# Side-chain replacements in a minibinder against a TIGR01244 family phosphatase

The site on this TIGR01244 family phosphatase, from Alphaproteobacteria, posed a mixed chemical problem. Several arginines lay among nonpolar side chains and glycine-containing loops, and a binder covering such a surface has to compensate any polar groups it takes out of water.

Target sequence: MSADTARLPAALRQVANGIFVSGQVLPEHVAALAEAGYTTIICNRPDHEAPGQPTAAEIEAEAGKQGIAFYFVPVGQAGITRDMVDTMQKALSEADGLVLAYCRSGARSAHMCTFARP

Starting minibinder, 75 residues: MSLDEVLTRAGEYLIEVLPKKHKDKIYKIMGKIAYMVEKLGEIKSAKELLEKVAEELKDISGITAEELAEKVINN

Modelled complex:
Amino acid sequence: MSADTARLPAALRQVANGIFVSGQVLPEHVAALAEAGYTTIICNRPDHEAPGQPTAAEIEAEAGKQGIAFYFVPVGQAGITRDMVDTMQKALSEADGLVLAYCRSGARSAHMCTFARP
Amino acid sequence: MSLDEVLTRAGEYLIEVLPKKHKDKIYKIMGKIAYMVEKLGEIKSAKELLEKVAEELKDISGITAEELAEKVINN
């Protein structure tokens, strides 16, 4: 396992041109994401799903330090709404560089990216 | 094929074949089932997943878990 994977979120994978999903982003990952060309982070994970989980606000603060646009579009037990898909679509369409969407494992983020594709 | 991929393909198929007025319900059900798979661990096989999808959508569609499997898994 390379040192680069230790600085980036787990399960990072591409789902479309310039669009990636991953497991939980940690505050210490954000600077490396900026360096790698990510300009947008989308959080699809509700706060407080697991002990020790960074809040969306904590990741937003780190993204702000790097000039990365941040969107909070949590997918919980109630499912996905039209408004959430619209917000996701706006985030994807307005991105200036690479997009990372994350949840616990990337699965919910992948579904959101699929629904939000034009 | 992973459960995430099965669910994604099922959602894409349903959005394609069902009337557009049901899009919001399809989104809602797909998100709920994704949450059940990822967070709760309640669904552990493609068969269970597609049965749950068919059950959740029975008020807008007669499509069965077997028909979904044919379109999504068996091609």
């Amino acid at each position: 396992m390379s040192a680069d994977t230790a600085r980036l979120p787990a399960a990072l994978r591409q789902v479309a041109n310039g669009i990636f999903v991953s497991g939980q982003v940690l505050p210490e990952h954000v600077a490396a994401l900026a360096e790698a060309g990510y300009t947008t982070i989308i959080c699809n994970r509700p706060d407080h799903e697991a002990p020790g989980q960074p809040t969306a606000a904590e990741i937003e603060a780190e993204a702000g330090k790097q000039g990365i646009a941040f969107y909070f579009v949590p997918v919980g037990q109630a499912g996905i709404t039209r408004d959430m898909v619209d917000t996701m679509q706006k985030a994807l369409s307005e991105a200036d560089g690479l997009v990372l969407a994350y949840c616990r494992s990337g699965a919910r983020s992948a579904h959101m990216c699929t629904f939000a594709r034009p | 094929m992973s459960l995430d991929e099965v669910l994604t393909r099922a959602g894409e198929y349903l959005i394609e074949v069902l009337p557009k007025k049901h899009k919001d319900k399809i989104y809602k059900i797909m998100g709920k089932i994704a949450y059940m798979v990822e967070k709760l661990g309640e669904i552990k096989s493609a068969k269970e997943l597609l049965e749950k999808v068919a059950e959740e959508l029975k008020d807008i569609s007669g499509i069965t878990a077997e028909e979904l499997a044919e379109k999504v898994i068996n091609n």

Every structure here, and every gain, loss or tie in binding, was computed rather than measured.

## Round 1: Y27L + A34Q

Both replacements fell in the binder's second helix. The starting design had no reliable placement on the target, so the original contacts were unknown. With Y27L + A34Q, predicted binding came out weaker. The variant could not be placed either, leaving the cause open.

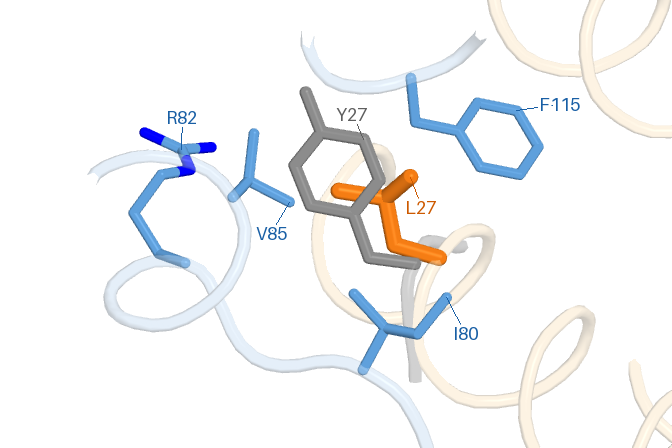
Y27L, with the old side chain in gray, the new one in orange, and target I80, R82, V85 and F115 in blue. Throughout, dashed lines are the polar contacts of just the one model drawn; some don't hold up in repeat predictions, and the text doesn't count them.

## Round 2: E38W

A second-helix glutamate, its partners undefined, became a bulky tryptophan. In the presence of E38W, modelled binding appeared diminished. No dependable complex emerged to explain why.

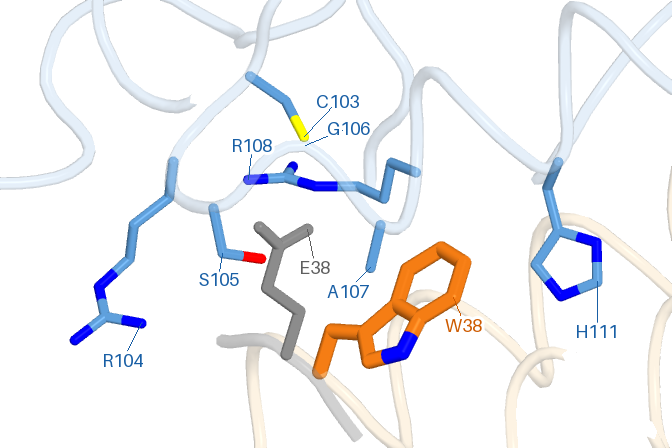
E38W with target residues C103 to R108 and H111.

## Round 3: D4L

Leucine replaced a first-helix aspartate whose contacts were likewise unknown. Computationally, the D4L binder bound unfavorably compared with the starting design. Its position remained uncertain, though losing a negative charge may have mattered.

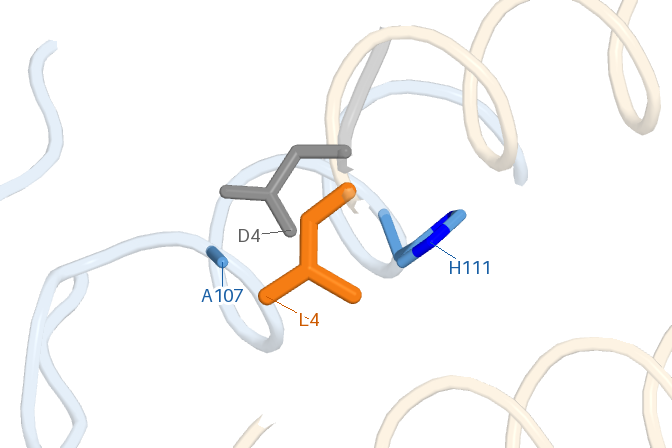
D4L with target A107 and H111.

## Round 4: K20E

This replacement reversed the charge of a second-helix lysine with no assignable partner. The prediction placed K20E above the starting design, and it became the working design. The binder now took up a defined position, with E20 forming a salt bridge to target R82. Attraction had probably replaced repulsion.

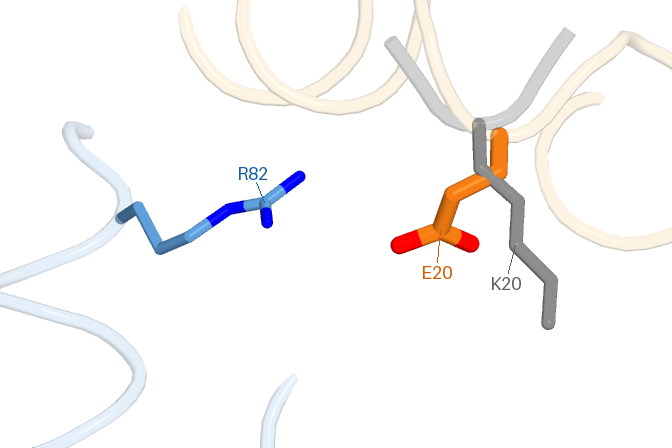
K20E with target R82.

## Round 5: E38W

Tryptophan was tried again, now alongside E20. Binder E38 lay against the target's C103 to R108 segment, hydrogen bonding to the backbone of R104, S105 and G106 and pairing with R108. With E38W, predicted binding came out far weaker than for the working design. The defined placement vanished, plausibly because an indole could neither fit there nor accept those hydrogen bonds.

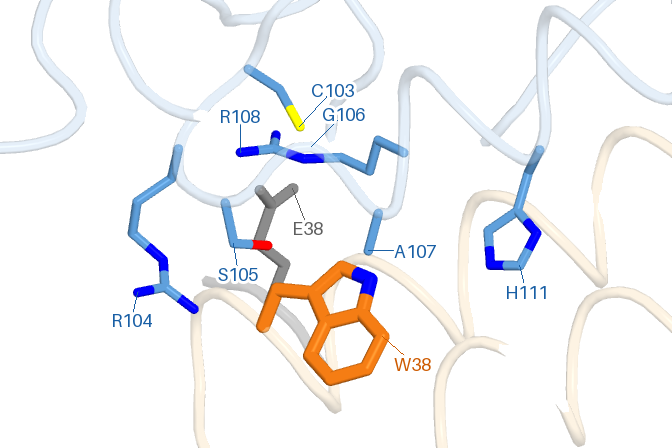
E38W beside the target's C103 to R108 segment and H111.

## Round 6: G11L

G11, in the binder's first helix, only grazed target H111 and F115. In the presence of G11L, computed binding appeared greatly diminished. No credible complex remained. Glycine probably allowed a close approach that left no room for leucine.

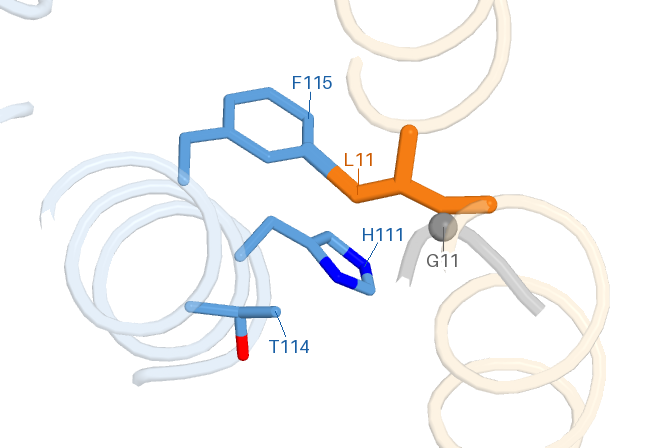
G11L with target H111, T114 and F115.

## Round 7: E20Y

Tyrosine replaced the binder glutamate that paired with target R82. Computationally, the E20Y binder bound less favorably than the working design. Y20 still hydrogen bonded to that arginine, but a neutral side chain was presumably a poorer partner than a carboxylate.

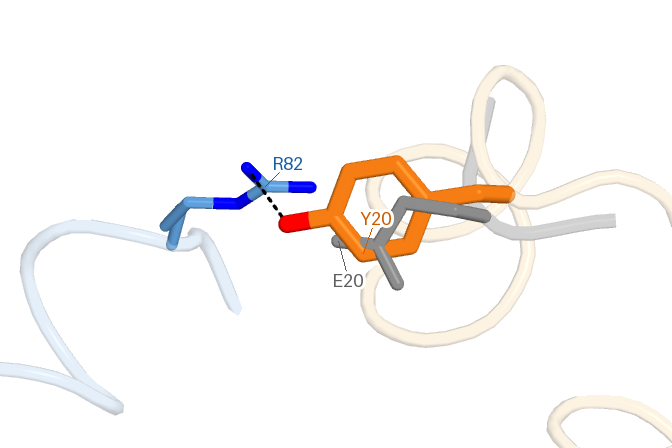
E20Y with target R82.

## Round 8: T8G + A34D

The binder's first-helix T8 rested against target A110 and H111, and its second-helix A34 against target R108. The calculation put T8G + A34D far below the working design, with no trustworthy placement. Glycine could have loosened the helix, or aspartate could have suited a snug spot poorly despite the nearby arginine. The two effects could not be separated.

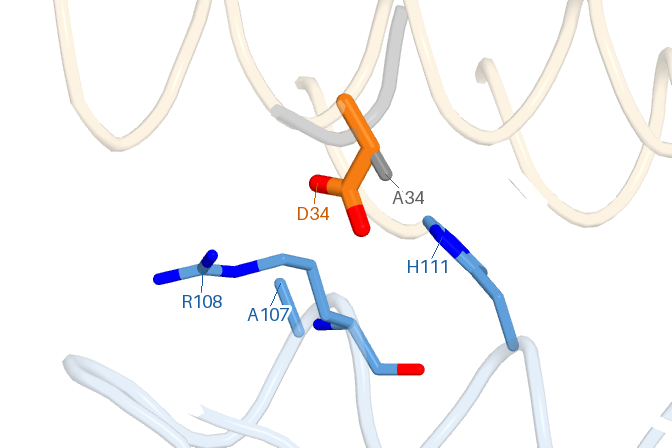
A34D with target A107, R108 and H111.

## Round 9: G11L + K28M

Binder G11 skimmed target H111 and F115, while K28, on the binder's second helix, shared a backbone hydrogen bond with target I80. With G11L + K28M, predicted binding came out much weaker, and the interface became uncertain. G11L had done the same alone, so this said little about methionine.

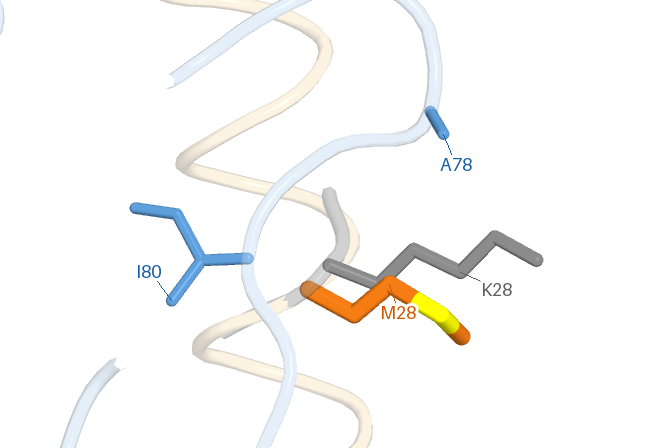
K28M with target A78 and I80.

## Round 10: Y27I + E38Y

Binder Y27 lay across target I80, R82, V85 and F115, and binder E38 held the loop around target S105. In the presence of Y27I + E38Y, modelled binding appeared sharply diminished. The variant had no reliable placement. Losing the carboxylate was a likely cause, as with E38W, although isoleucine may have contributed.

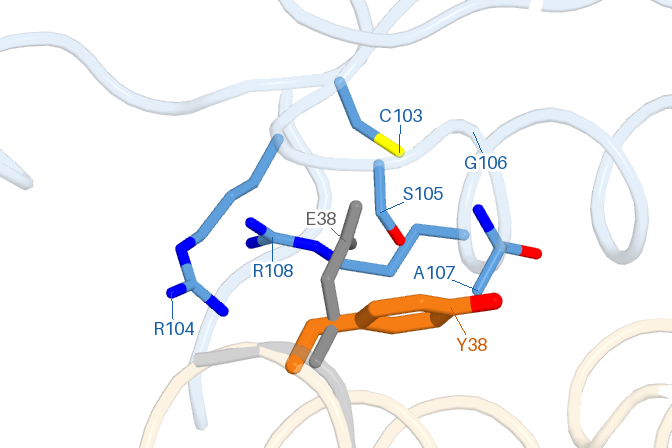
E38Y, laid onto the earlier design's pose, with target C103 to R108.

## Round 11: D24Y

D24, one helical turn from E20 in the binder, also formed a salt bridge with target R82. Computationally, the D24Y binder bound far less favorably than the working design. It lost its defined position, suggesting that this second acid helped secure the helix against the arginine.

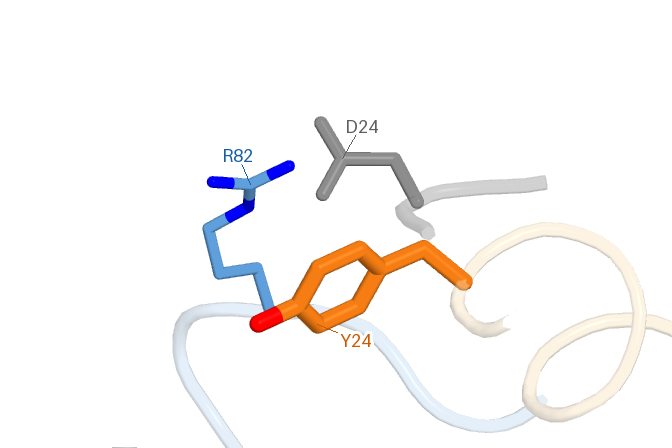
D24Y with target R82.

## Round 12: E12K

The binder's first-helix E12 touched target T114 and formed a salt bridge with target R117. The prediction placed E12K above the working design, and it was carried forward. K12 kept the T114 contact but lost the salt bridge, so the contacts did not explain the gain.

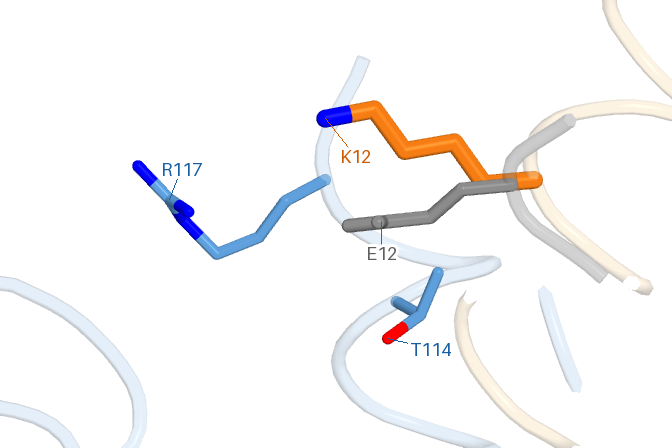
E12K with target T114 and R117.

## Round 13: K39V

K39, on the binder's second helix, leaned against target E49. With K39V, predicted binding came out far stronger, and valine joined the working design. V39 still touched E49 and gained a backbone hydrogen bond to target R104, while binder E38 lost its bond to the backbone of target G106. A short, neutral side chain may have let the helix settle better beside this arginine-bearing loop.

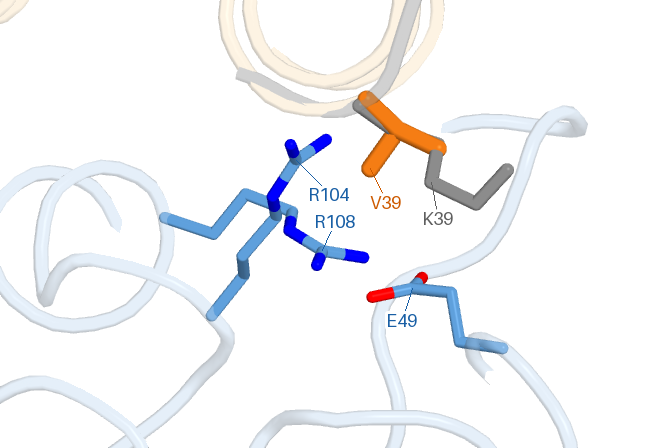
K39V with target E49, R104 and R108.

## Round 14: E38Q

Binder E38 now bonded to the backbone of target R104, S105 and R108 and retained its R108 salt bridge. Glutamine offered nearly the same shape without the charge. In its presence, computed binding appeared greatly diminished.

Q38 kept hydrogen bonds to target R104 and S105 and contact with A107, but the salt bridge and the grip on the target backbone were gone. Binder D4, M30 and V39 also lost contacts with target R13, H111 and E49, respectively. Together with the aromatic replacements, this pointed to the charge itself as an anchor.

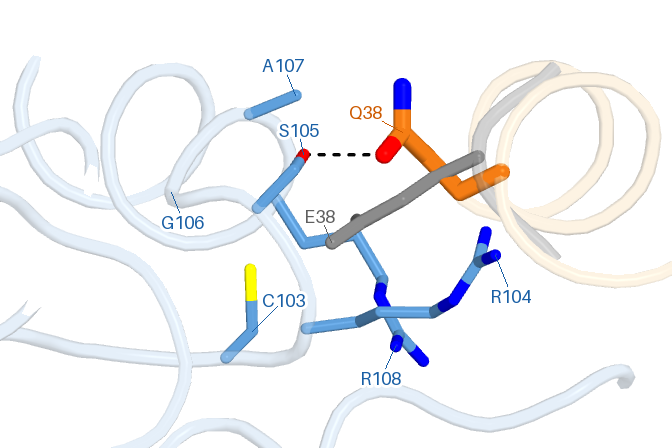
E38Q with target C103 to R108.

## Round 15: D4K

Binder D4 paired with target R13 and touched target A107. Computationally, the D4K binder bound unfavorably compared with the working design. K4 kept only the A107 contact. Since leucine had also fared worse, the position probably needed an acid facing R13.

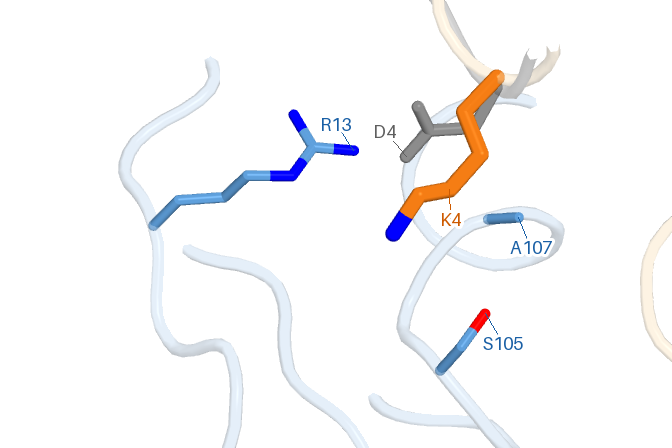
D4K with target R13, S105 and A107.

## Round 16: T8N + K23R

Binder T8 sat against target A110 and H111, while K23, on the binder's second helix, just reached target R82. The calculation ranked T8N + K23R above the working design, and both were kept. R23 lay more fully against R82, N8 only brushed target A110, H111 and T114, and binder V39 lost its backbone bond to target R104. Better arginine packing may have helped, but neither replacement was tested alone.

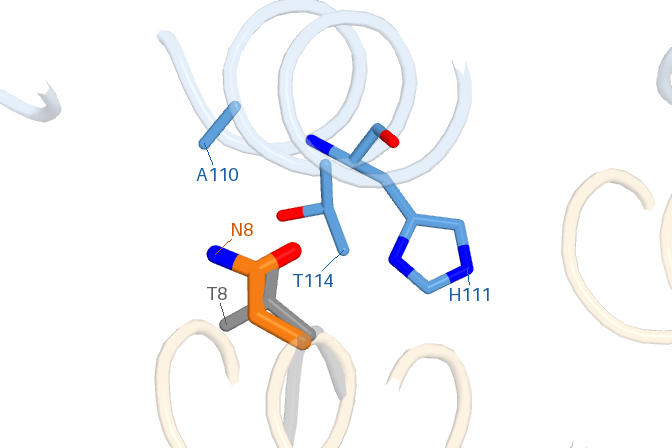
T8N with target A110, H111 and T114.

## Round 17: Y27L

Binder Y27 still covered target I80, R82, V85 and F115. With Y27L, predicted binding came out about equal, and the working design retained tyrosine. Leucine kept the three nonpolar partners but not R82, and target H111 gained packing from binder N8 while losing it from M30. Hydrophobic coverage apparently mattered more than the aromatic ring.

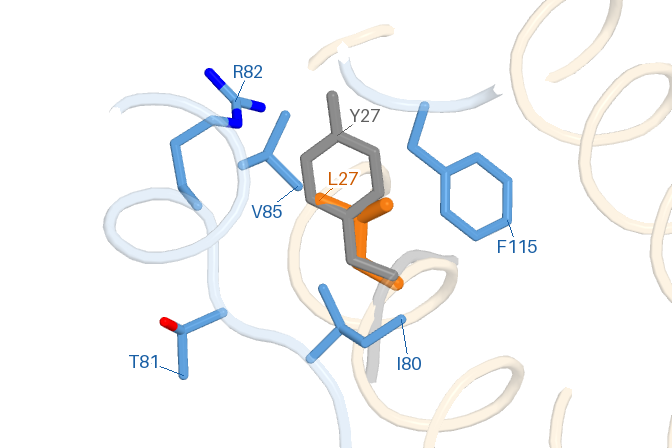
Y27L with target I80, T81, R82, V85 and F115.

## Round 18: D4E + K12R

Both replacements preserved charge. Binder D4 contacted target R13 and A107, and binder K12 rested on target T114. In the presence of D4E + K12R, modelled binding appeared enhanced, and both were retained. E4 kept the salt bridge and the A107 contact and also reached target A110. R12 stayed on T114, close to the like charge of target R117. Glutamate's extra reach was a plausible benefit, though the credit could not be divided.

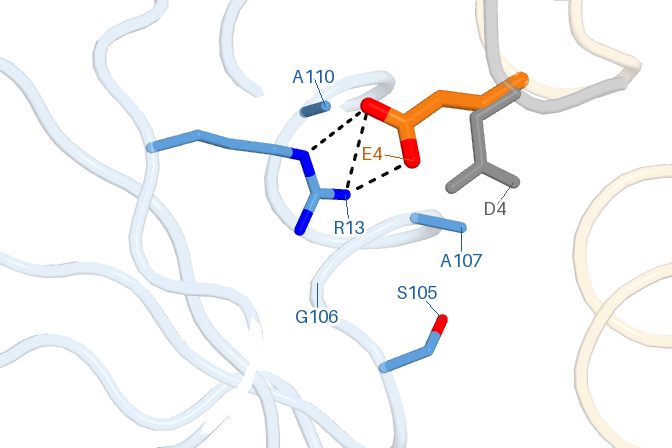
D4E with target R13, S105, G106, A107 and A110.

## What the predictions favored

The best design of the series carried D4E + T8N + E12R + K20E + K23R + K39V. It was predicted to bind far better than the start, through a well-defined interface.

Its sequence: MSLEEVLNRAGRYLIEVLPEKHRDKIYKIMGKIAYMVEVLGEIKSAKELLEKVAEELKDISGITAEELAEKVINN

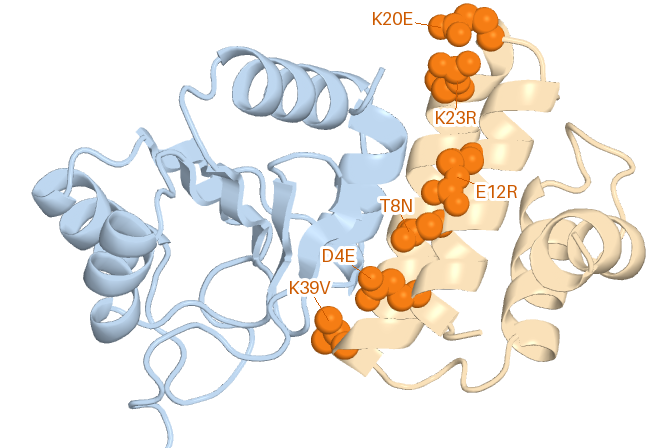
The whole final complex, with the target in pale blue, the binder in pale orange and side chains that differ from the start as orange spheres.

The predictions favored binder acids at three places: E38 against the target's R104 to R108 segment, E20 and D24 at target R82, and an acid at position 4 facing target R13. Negative charge was not preferred everywhere, since binder position 12 did better with lysine than with glutamate, even near target R117.

Nonpolar contacts filled out the interface. Binder position 27 accepted tyrosine or leucine over target I80, V85 and F115, and position 39 strongly preferred valine to lysine. Binder L7, I15 and M30 covered target H111 and F115, and binder Y35 lay on target G76, Q77 and R108, though these four were never varied.

The predictions argued against adding bulk at binder G11 and against neutralizing or reversing the anchoring acids. At E38, even a change as small as carboxylate to amide carried a large predicted cost.